Mutating an antibody Fv against N-(5'-phosphoribosyl)anthranilate isomerase

The target was a Rhodobacterales protein annotated as N-(5'-phosphoribosyl)anthranilate isomerase, possibly just one domain of it. Its site spanned helices and loops, mixing hydrophobic side chains with charged ones, notably arginines.

Target sequence: MTQTLKLLPPDLWFNQLFATKSAQRGGVVRRAVRDVERVMGRAQFEAMIKERGFQAIENGEQYIVLCNQRPVRLIR

Starting Fv: VH: EVQLQESGAELVRPGTSVKMSCKAAGYTFTDYRIGWVKQRPGHGLEWIGDIGTYFGFKNYNEKFKGKATLTADTSSSTAYMQLSSLTSEDSALYYCARGLNDFPRVYDYWGQGTLVTVSA VL: DIVMTQSPASLSASVGETVTITCRASENIFKELTWYQQKQGKSPQLLVYNANKLAEGVPSRFSGSGSGTQFSLKINSLQPEDFGSYYCQHYLGNLVTFGTGTKLEIK

Structure prediction before any mutation:
């Protein structure tokens, strides 16, 4: 039984981002900036990322959430 | 001056619940997570879980799911832990501790501990 | 679950000696390891985090090293106030496990 993906309430939507084994092991999660703006807005999203103790990078049309505290080095 | 003041010792009966508090002072409570740690003689330190103090995001050690419940009250700058269905295995010293901003599970300030004694 | 094993479980040393305590993780934890000191009857105190970063106010005679699965805490020129228990702790994956502990007794 397959259903069309529906928008979750903001708290559930946010929590589902980190339900994967990769995220739980300190990996990386990506999300479109447009989806973040549509569901909860940038300010709330960034504050919730901070309370989780994660790091996030906005690059073009996406947020890249690093579910860890490891140093980030920009190569350019 | 950063301080975490924990509630006083508890003498309780098996099968009951206990709720202890951890009052923060000297910093912005909502900027830091609060972790909880159990210590019994001969068992070292055991992590129970932690809680974010603004949104309330929680992480639990699987061992303590169903045993411990973490909450926080921003208006009083106080974190709480409730232990349910108490047994003698729950007799321990329980610390609260503040996580670093950049390393939220690295604990720089600790409370003095709440001693829980479960006795028939 | 990540198992954190410390060695030795206990040791005795004299003031002025250099001691090393080790911590082994059962899987790669990168540098996500913390060291605490707990003096008898007191709360734990942060010494080192991220394997080798000295916490604020901790004397420079303490140092941490290692990555992956093998980590060490070194105490140079042991002082009387350094006796007590030492615990390592990982924080990989938003979880915490403490090591088994090392008790340092001063002769």
């Amino acid at each position: 039984m397959t259903q069309t993906l529906k928008l979750l309430p903001p708290d559930l939507w946010f929590n589902q981002l980190f339900a994967t084994k990769s995220a739980q092991r300190g990996g990386v999660v990506r999300r479109a900036v447009r989806d973040v703006e549509r569901v909860m807005g940038r300010a709330q999203f960034e504050a919730m990322i901070k309370e989780r103790g994660f790091q996030a990078i906005e690059n073009g049309e996406q947020y890249i959430v690093l579910c860890n505290q490891r140093p980030v080095r920009l190569i350019r | 001056e950063v301080q975490l003041q924990e509630s006083g010792a508890e003498l309780v009966r098996p099968g009951t619940s206990v709720k202890m508090s951890c009052k923060a002072a000297g910093y912005t409570f909502t900027d830091y997570r609060i972790g909880w740690v159990k210590q019994r003689p001969g068992h070292g330190l055991e992590w129970i879980g932690d809680i974010g103090t603004y949104f309330g995001f929680k992480n639990y050690n699987e061992k303590f799911k169903g045993k411990a419940t973490l909450t926080a009250d921003t208006s009083s700058s106080t974190a709480y832990m409730q232990l349910s269905s108490l047994t003698s295995e729950d007799s321990a010293l329980y610390y609260c501790a503040r996580g670093l901003n950049d390393f939220p599970r690295v604990y720089d300030y600790w409370g003095q501990g709440t001693l829980v004694t479960v006795s028939a | 679950d990540i198992v954190m094993t410390q060695s030795p479980a206990s040791l005795s040393a004299s003031v002025g000696e250099t001691v090393t305590i080790t911590c082994r993780a059962s899987e790669n934890i990168f540098k996500e390891l913390t060291w605490y000191q707990q003096k008898q009857g007191k709360s734990p105190q942060l010494l080192v985090y991220n394997a080798n970063k000295l916490a604020e106010g901790v004397p420079s005679r303490f140092s941490g090293s290692g990555s992956g699965t093998q980590f060490s805490l070194k105490i140079n020129s042991l002082q009387p106030e350094d006796f007590g228990s030492y615990y390592c702790q990982h924080y990989l994956g938003n979880l915490v496990t403490f090591g088994t502990g090392t008790k340092l007794e001063i002769k």

All structures and binding outcomes here were computed, with no affinity measurements behind them. Numbering runs sequentially along each chain rather than by an antibody scheme. Antibody residues are labelled heavy or light, and unlabelled ones belong to the target.

In the starting model, CDR-H2 and heavy R33 hydrogen-bonded to E51, while heavy F55 and F57 covered M48 and its neighbours. CDR-H3 rested on Q69, and light E27 and E32 formed salt bridges with target R25 and R70, respectively. Each round was compared with the reference, the best design so far.

1. Heavy T53S and light Y91F changed residues that only grazed E51 and Q69, respectively. The calculation disfavored the pair. Light F91 settled against Q69, but heavy G56 and F57 lost their backbone hydrogen bonds to E51, which may have outweighed the added packing.

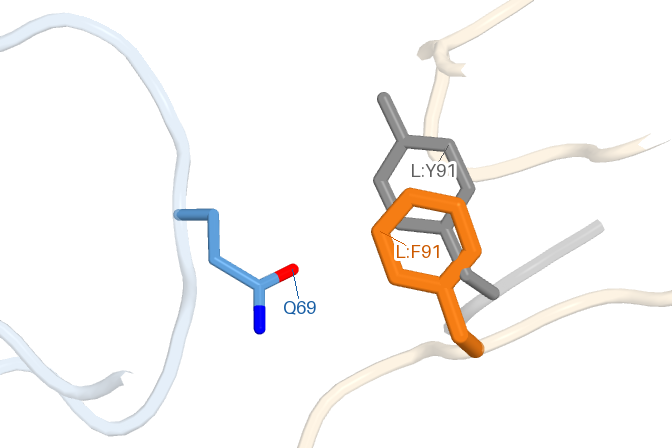
Light Y91F beside Q69, with the old side chain gray, the new one orange and the target blue. Each close-up shows one of several predicted models, with close polar atoms joined by dashes; the text counts only contacts that most of the models share.

2. Heavy T53F and light Y91H replaced the same marginal neighbours of E51 and Q69. The modelled interface deteriorated sharply. Heavy F53 made a backbone hydrogen bond to E51, but heavy R33, G56 and F57 lost their bonds to it, suggesting a disturbed fit around that glutamate.

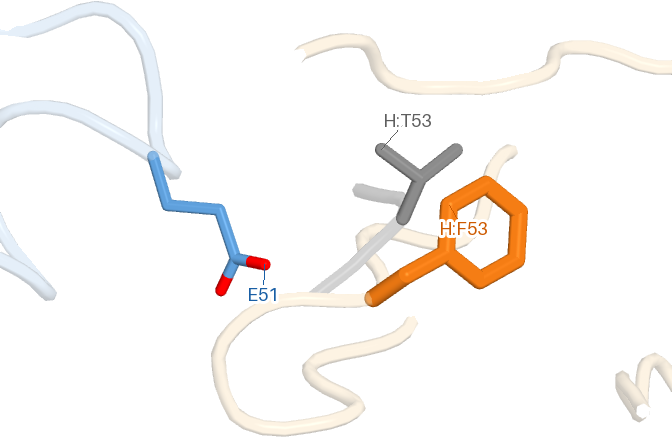
Heavy T53F beside E51.

3. Heavy R33Y removed the arginine bonded to the E51 backbone, and heavy P104S the proline lying against G53 and Q69. This was predicted to be very harmful. The antibody could not be placed reliably, so there were no new contacts to interpret. Losing both a long hydrogen-bond donor and a loop-stiffening ring was a plausible cause.

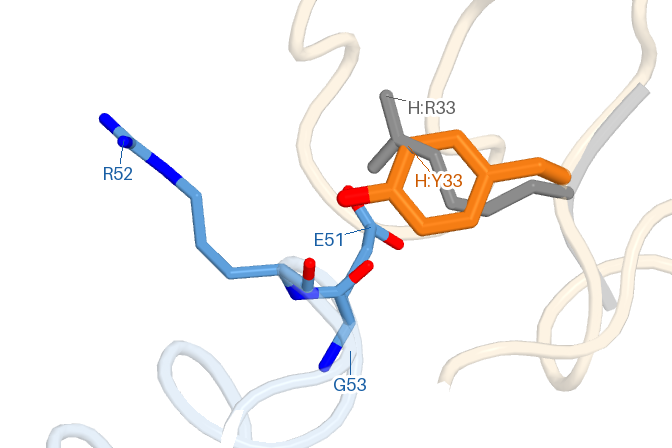
Heavy R33Y overlaid on the reference pose, with E51, R52 and G53.

4. Heavy R33Y came with heavy T53R, altering the bond to the E51 backbone and a faint E51 contact. The pair was strongly disfavored. Heavy Y33 leaned on E51 without hydrogen-bonding, heavy R53 gained a backbone bond to it, and light N94 left target F54. Ring packing may have been a poor substitute for the original arginine's bond.

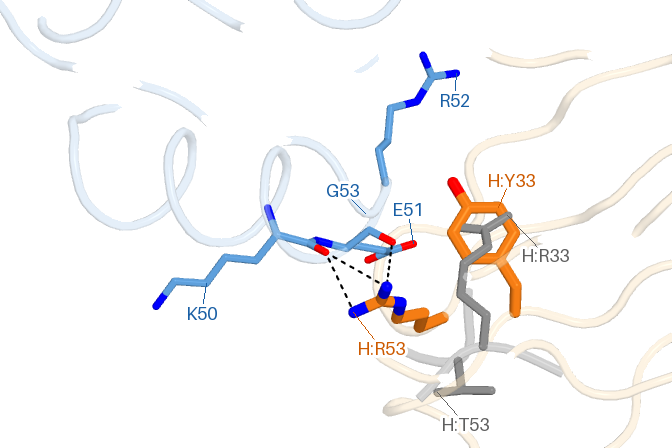
Heavy R33Y and T53R with target K50, E51, R52 and G53.

5. Heavy F103S removed a ring resting on Q69, while light L92Y enlarged a residue just within reach of R25 and R70. Together they were expected to hurt. Light Y92 met R70, but heavy S103 hardly reached Q69 and light N94 lost target F54. The new packing probably failed to repay those losses.

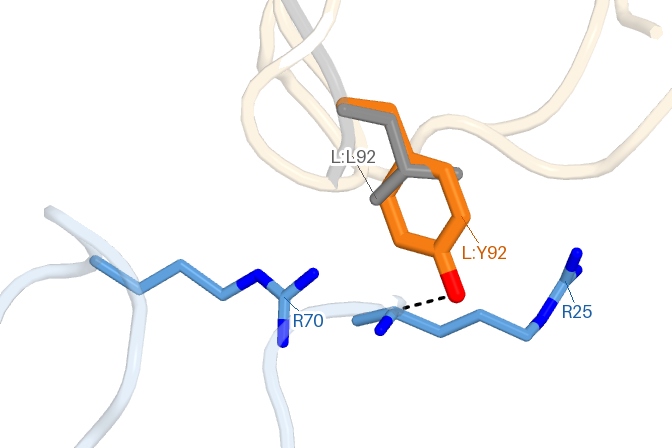
Light L92Y with R25 and R70.

6. Heavy Y54G changed a residue bonded through its backbone to E51, and light N94Y one that touched target F54. The modelled interface deteriorated. Light Y94 bonded to the F18 backbone and spread over F18, A23, Q24 and F54. Heavy G54 kept its E51 bond, but heavy G56 and F57 lost theirs, perhaps because glycine loosened the loop.

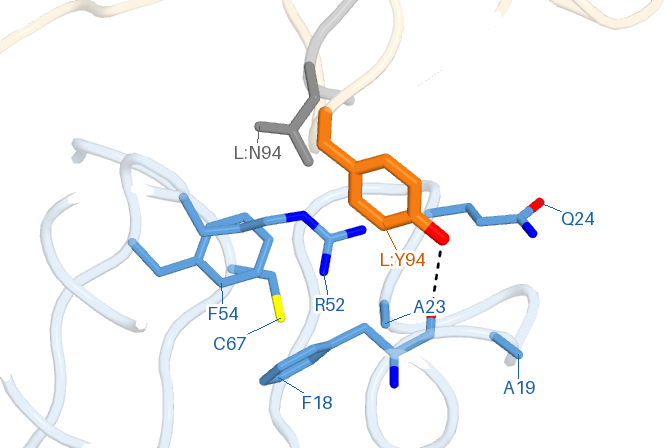
Light N94Y with F18, A19, A23, Q24, R52, F54 and C67.

7. Light F30Y and N94M altered the side chains against target R70 and F54, respectively. They were predicted to be harmless but no improvement, and were not kept. Light Y30 stayed on R70, while light M94 added contact with F18 and Q24, including a backbone bond to Q24. Heavy F57 lost its E51 bond, possibly cancelling the gain.

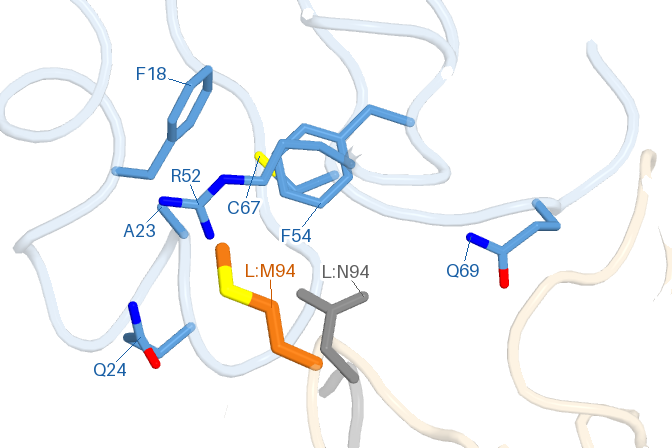
Light N94M with F18, A23, Q24, R52, F54, C67 and Q69.

8. Heavy R33L and heavy Y54F both changed hydrogen-bond partners of E51. The calculation disfavored them. Heavy F54 preserved its backbone bond, whereas heavy L33 scarcely reached E51. Leucine's side chain cannot donate a hydrogen bond, making it the likelier cause, though it was not tested alone.

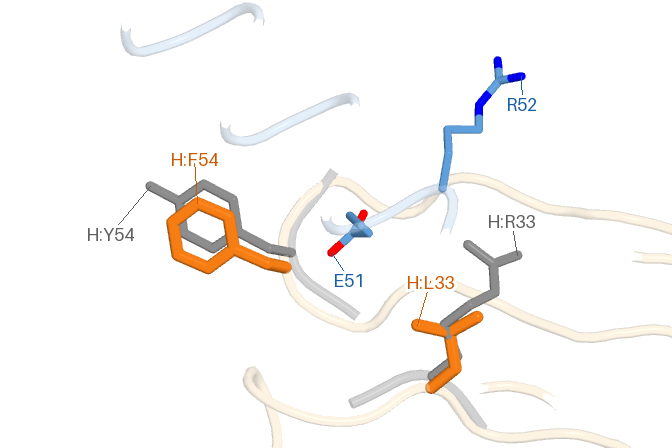
Heavy R33L and Y54F with target E51 and R52.

9. Heavy F57M replaced a residue that lay against F14, M48, E51 and R52 and bonded to E51, while heavy N101R replaced one that brushed K50. The modelled interface improved, and both mutations entered the reference. Heavy M57 kept the same packing partners without the backbone bond, and heavy R101 had no stable target contact. Flexible methionine may have fitted the patch better, but the contacts did not explain the gain.

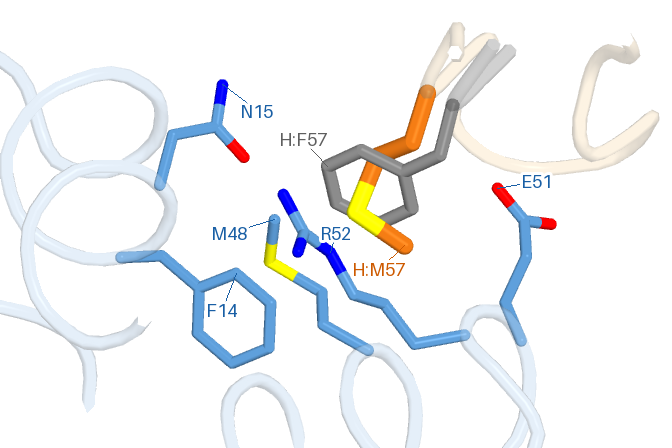
Heavy F57M with F14, N15, M48, E51 and R52.

10. Heavy T53H enlarged the threonine skimming E51, and heavy R101D reversed the charge of the unengaged arginine. This was expected to hurt badly. Heavy H53 and D101 only grazed target E51 and K50, respectively, leaving the cause unclear. Loop strain or a negative charge brought toward E51 could have contributed.

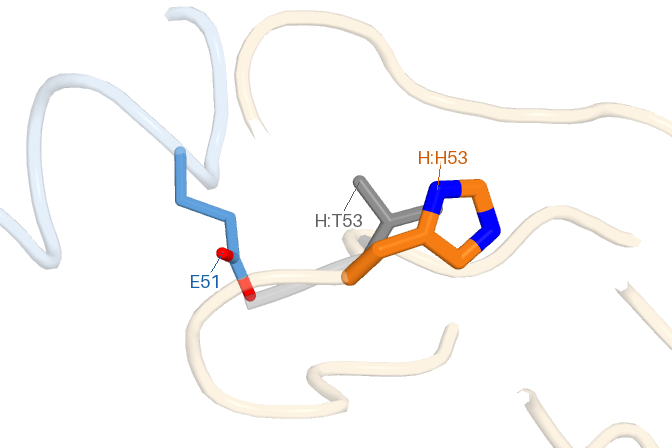
Heavy T53H beside E51.

11. Heavy F55Y added a hydroxyl to the ring on A47, M48 and E51, and light E32Q neutralized the salt-bridge partner of R70. The combination was predicted to be harmful. Heavy Y55 extended to Q44 and light Q32 hydrogen-bonded to Q69 and R70, while heavy G56 lost its E51 bond. Neutral hydrogen bonds probably could not replace the charge pair.

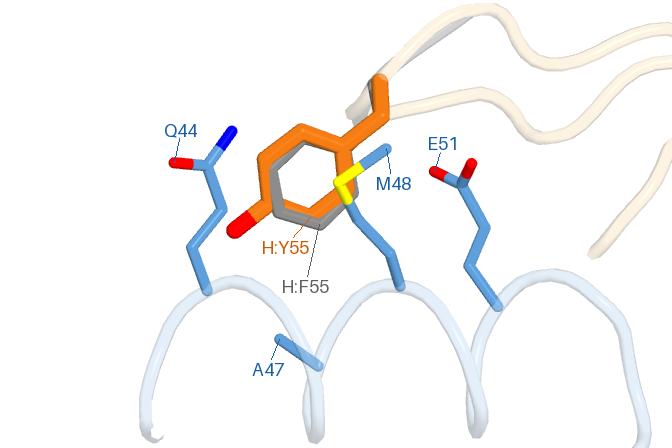
Heavy F55Y with Q44, A47, M48 and E51.

12. Heavy G52K put a long side chain where glycine had skimmed E51, and heavy M57S shortened the residue covering F14, M48, E51 and R52. The calculation strongly disfavored this. No dependable binding geometry emerged. Lysine may have crowded the loop, and serine was probably too small and polar for that patch.

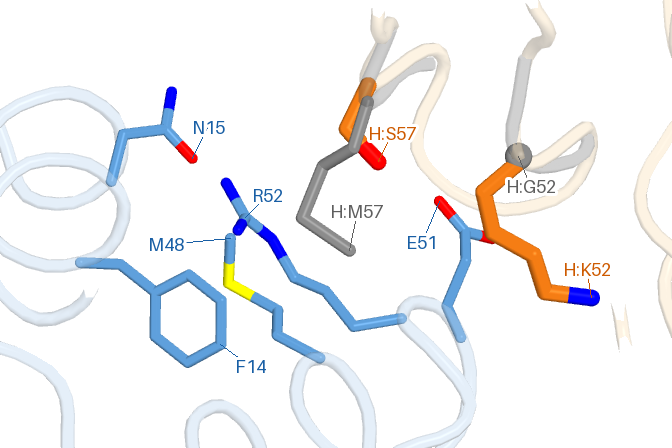
Heavy M57S and G52K overlaid on the reference pose, with target F14, N15, M48, E51 and R52.

13. Heavy F55Y, at the ring on A47, M48 and E51, was paired with light N94R, at the contact with target F54. The modelled interface held level, and the reference stayed. Heavy Y55 again reached Q44. Light R94 gained hydrogen bonds to the F18 and Q24 backbones but sat near R52, where repulsion may have offset them. The result also pointed toward light E32Q as the problem in round 11.

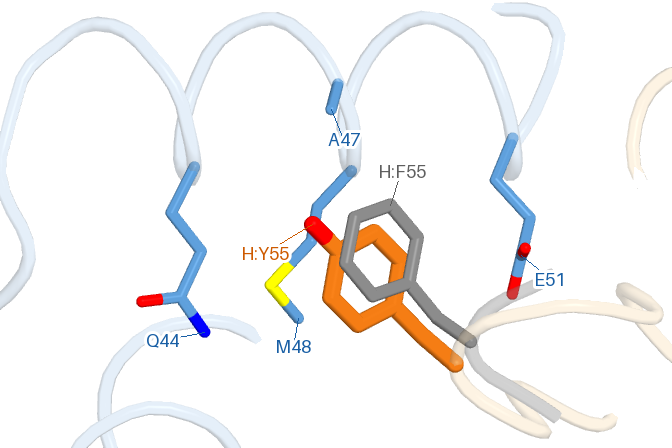
Heavy F55Y beside Q44, A47, M48 and E51.

14. Light E32R reversed the charge paired with R70, and light G93K replaced a glycine lightly touching Q24, G26 and C67. They were predicted to be severely harmful. The model gave no trustworthy placement. Repulsion from R70 and crowding by the lysine were both reasonable suspects.

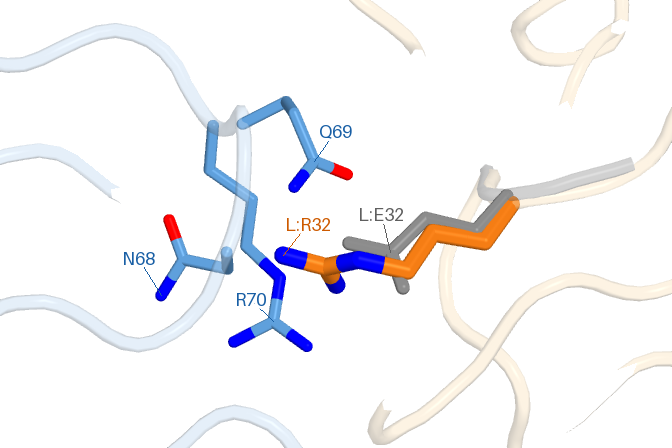
Light E32R overlaid on the reference pose, with N68, Q69 and R70.

15. Heavy M57H changed the residue spanning F14, M48, E51 and R52, while light F30W enlarged the ring on R70. The pair was expected neither to help nor to hurt, and was not retained. Heavy H57 kept only R52, light W30 hardly met R70, and light N94 lost target F54. The contacts did not show why this thinner interface was tolerated.

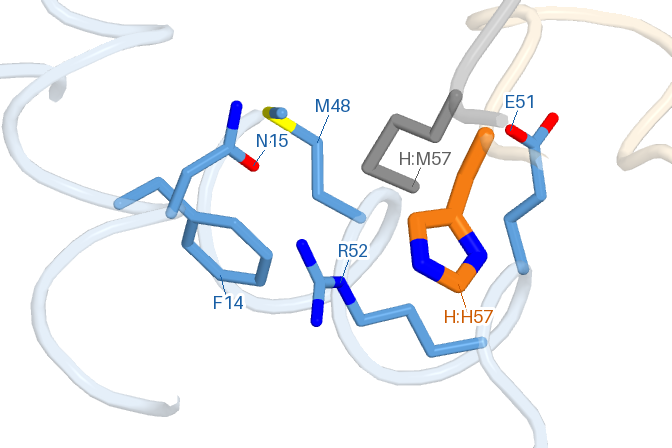
Heavy M57H with F14, N15, M48, E51 and R52.

16. Heavy G52A and R105E changed residues in faint contact with target E51 and R52, respectively. They were heavily disfavored by the calculation. The complex could not be modelled with confidence. Both variants that replaced heavy G52 ended this way, hinting that the loop needed glycine, although each carried a second mutation.

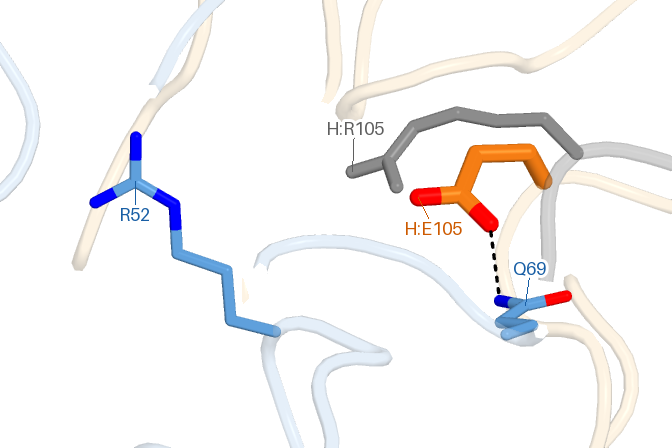
Heavy R105E with R52 and Q69.

17. Light F30W and N94D changed the ring on target R70 and the amide on target F54. The pair was predicted to be helpful and was carried into the reference. Light W30 lay against R70, and light D94 kept its F54 contact while forming a salt bridge with R52. Elsewhere, light I2 met R25, heavy M57 traded E51 and R52 for D11, and heavy G56 lost its E51 bond. The salt bridge, which the other residues tried at light 94 could not make, was a likely reason, but neither mutation was isolated.

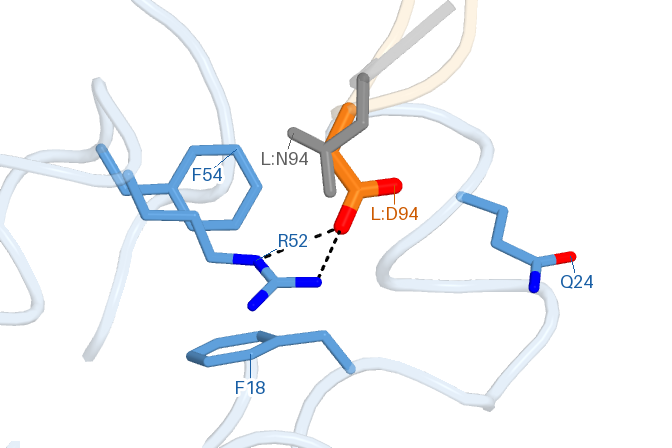
Light N94D with F18, Q24, R52 and F54.

18. Heavy R33Y removed the donor to the E51 backbone, and light G93N replaced a glycine just touching A23, Q24, G26, F54 and C67. This was expected to hurt greatly. No reliable pose was found. The result fitted earlier hints that heavy 33 needed arginine and light 93 had little spare room.

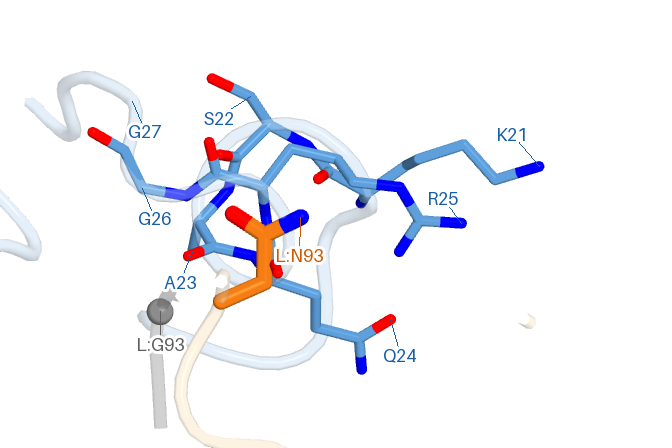
Light G93N overlaid on the reference pose, with K21, S22, A23, Q24, R25, G26 and G27.

The best design came from round 17 and carried heavy F57M and N101R with light F30W and N94D. The calculation favored it far above the start, and its interface was predicted with confidence.

Final Fv: VH: EVQLQESGAELVRPGTSVKMSCKAAGYTFTDYRIGWVKQRPGHGLEWIGDIGTYFGMKNYNEKFKGKATLTADTSSSTAYMQLSSLTSEDSALYYCARGLRDFPRVYDYWGQGTLVTVSA VL: DIVMTQSPASLSASVGETVTITCRASENIWKELTWYQQKQGKSPQLLVYNANKLAEGVPSRFSGSGSGTQFSLKINSLQPEDFGSYYCQHYLGDLVTFGTGTKLEIK

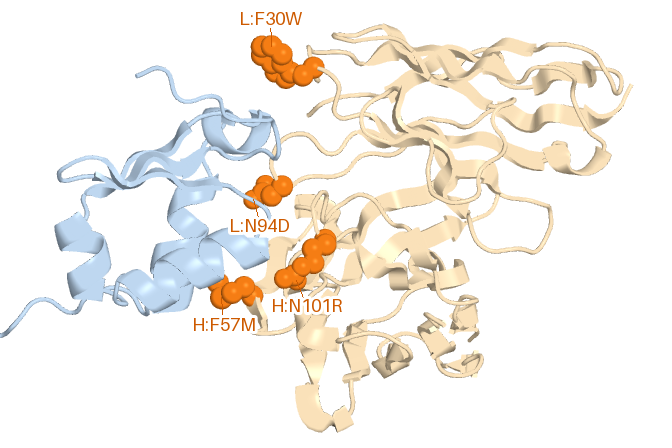
The final complex, with the target pale blue, the antibody pale orange and the mutated side chains as orange spheres.

Overall, the predictions favored acidic light-chain residues facing the target's arginines: light E27 for R25, light E32 for R70 and light D94 for R52. They also favored an aromatic ring at light 30, lying against R70.

On the heavy chain, they favored arginine at 33 for the E51 backbone, supported by backbone bonds from heavy 54 and 55. The surface around M48 suited an aromatic at heavy 55 and methionine at heavy 57, though histidine was tolerated there in one pairing. Heavy F103 and P104 supplied nonpolar packing against Q69. Heavy R101 ended up near the like-charged K50, so its own value remained uncertain.

The predictions disfavored every variant that replaced heavy R33, G52 or T53, or light E32 or G93, with the caveat that mutations always came in pairs. Extra contacts alone did not ensure a predicted gain. The favored pattern matched the arginines with acids while preserving those glycines and the main hydrogen bonds to E51.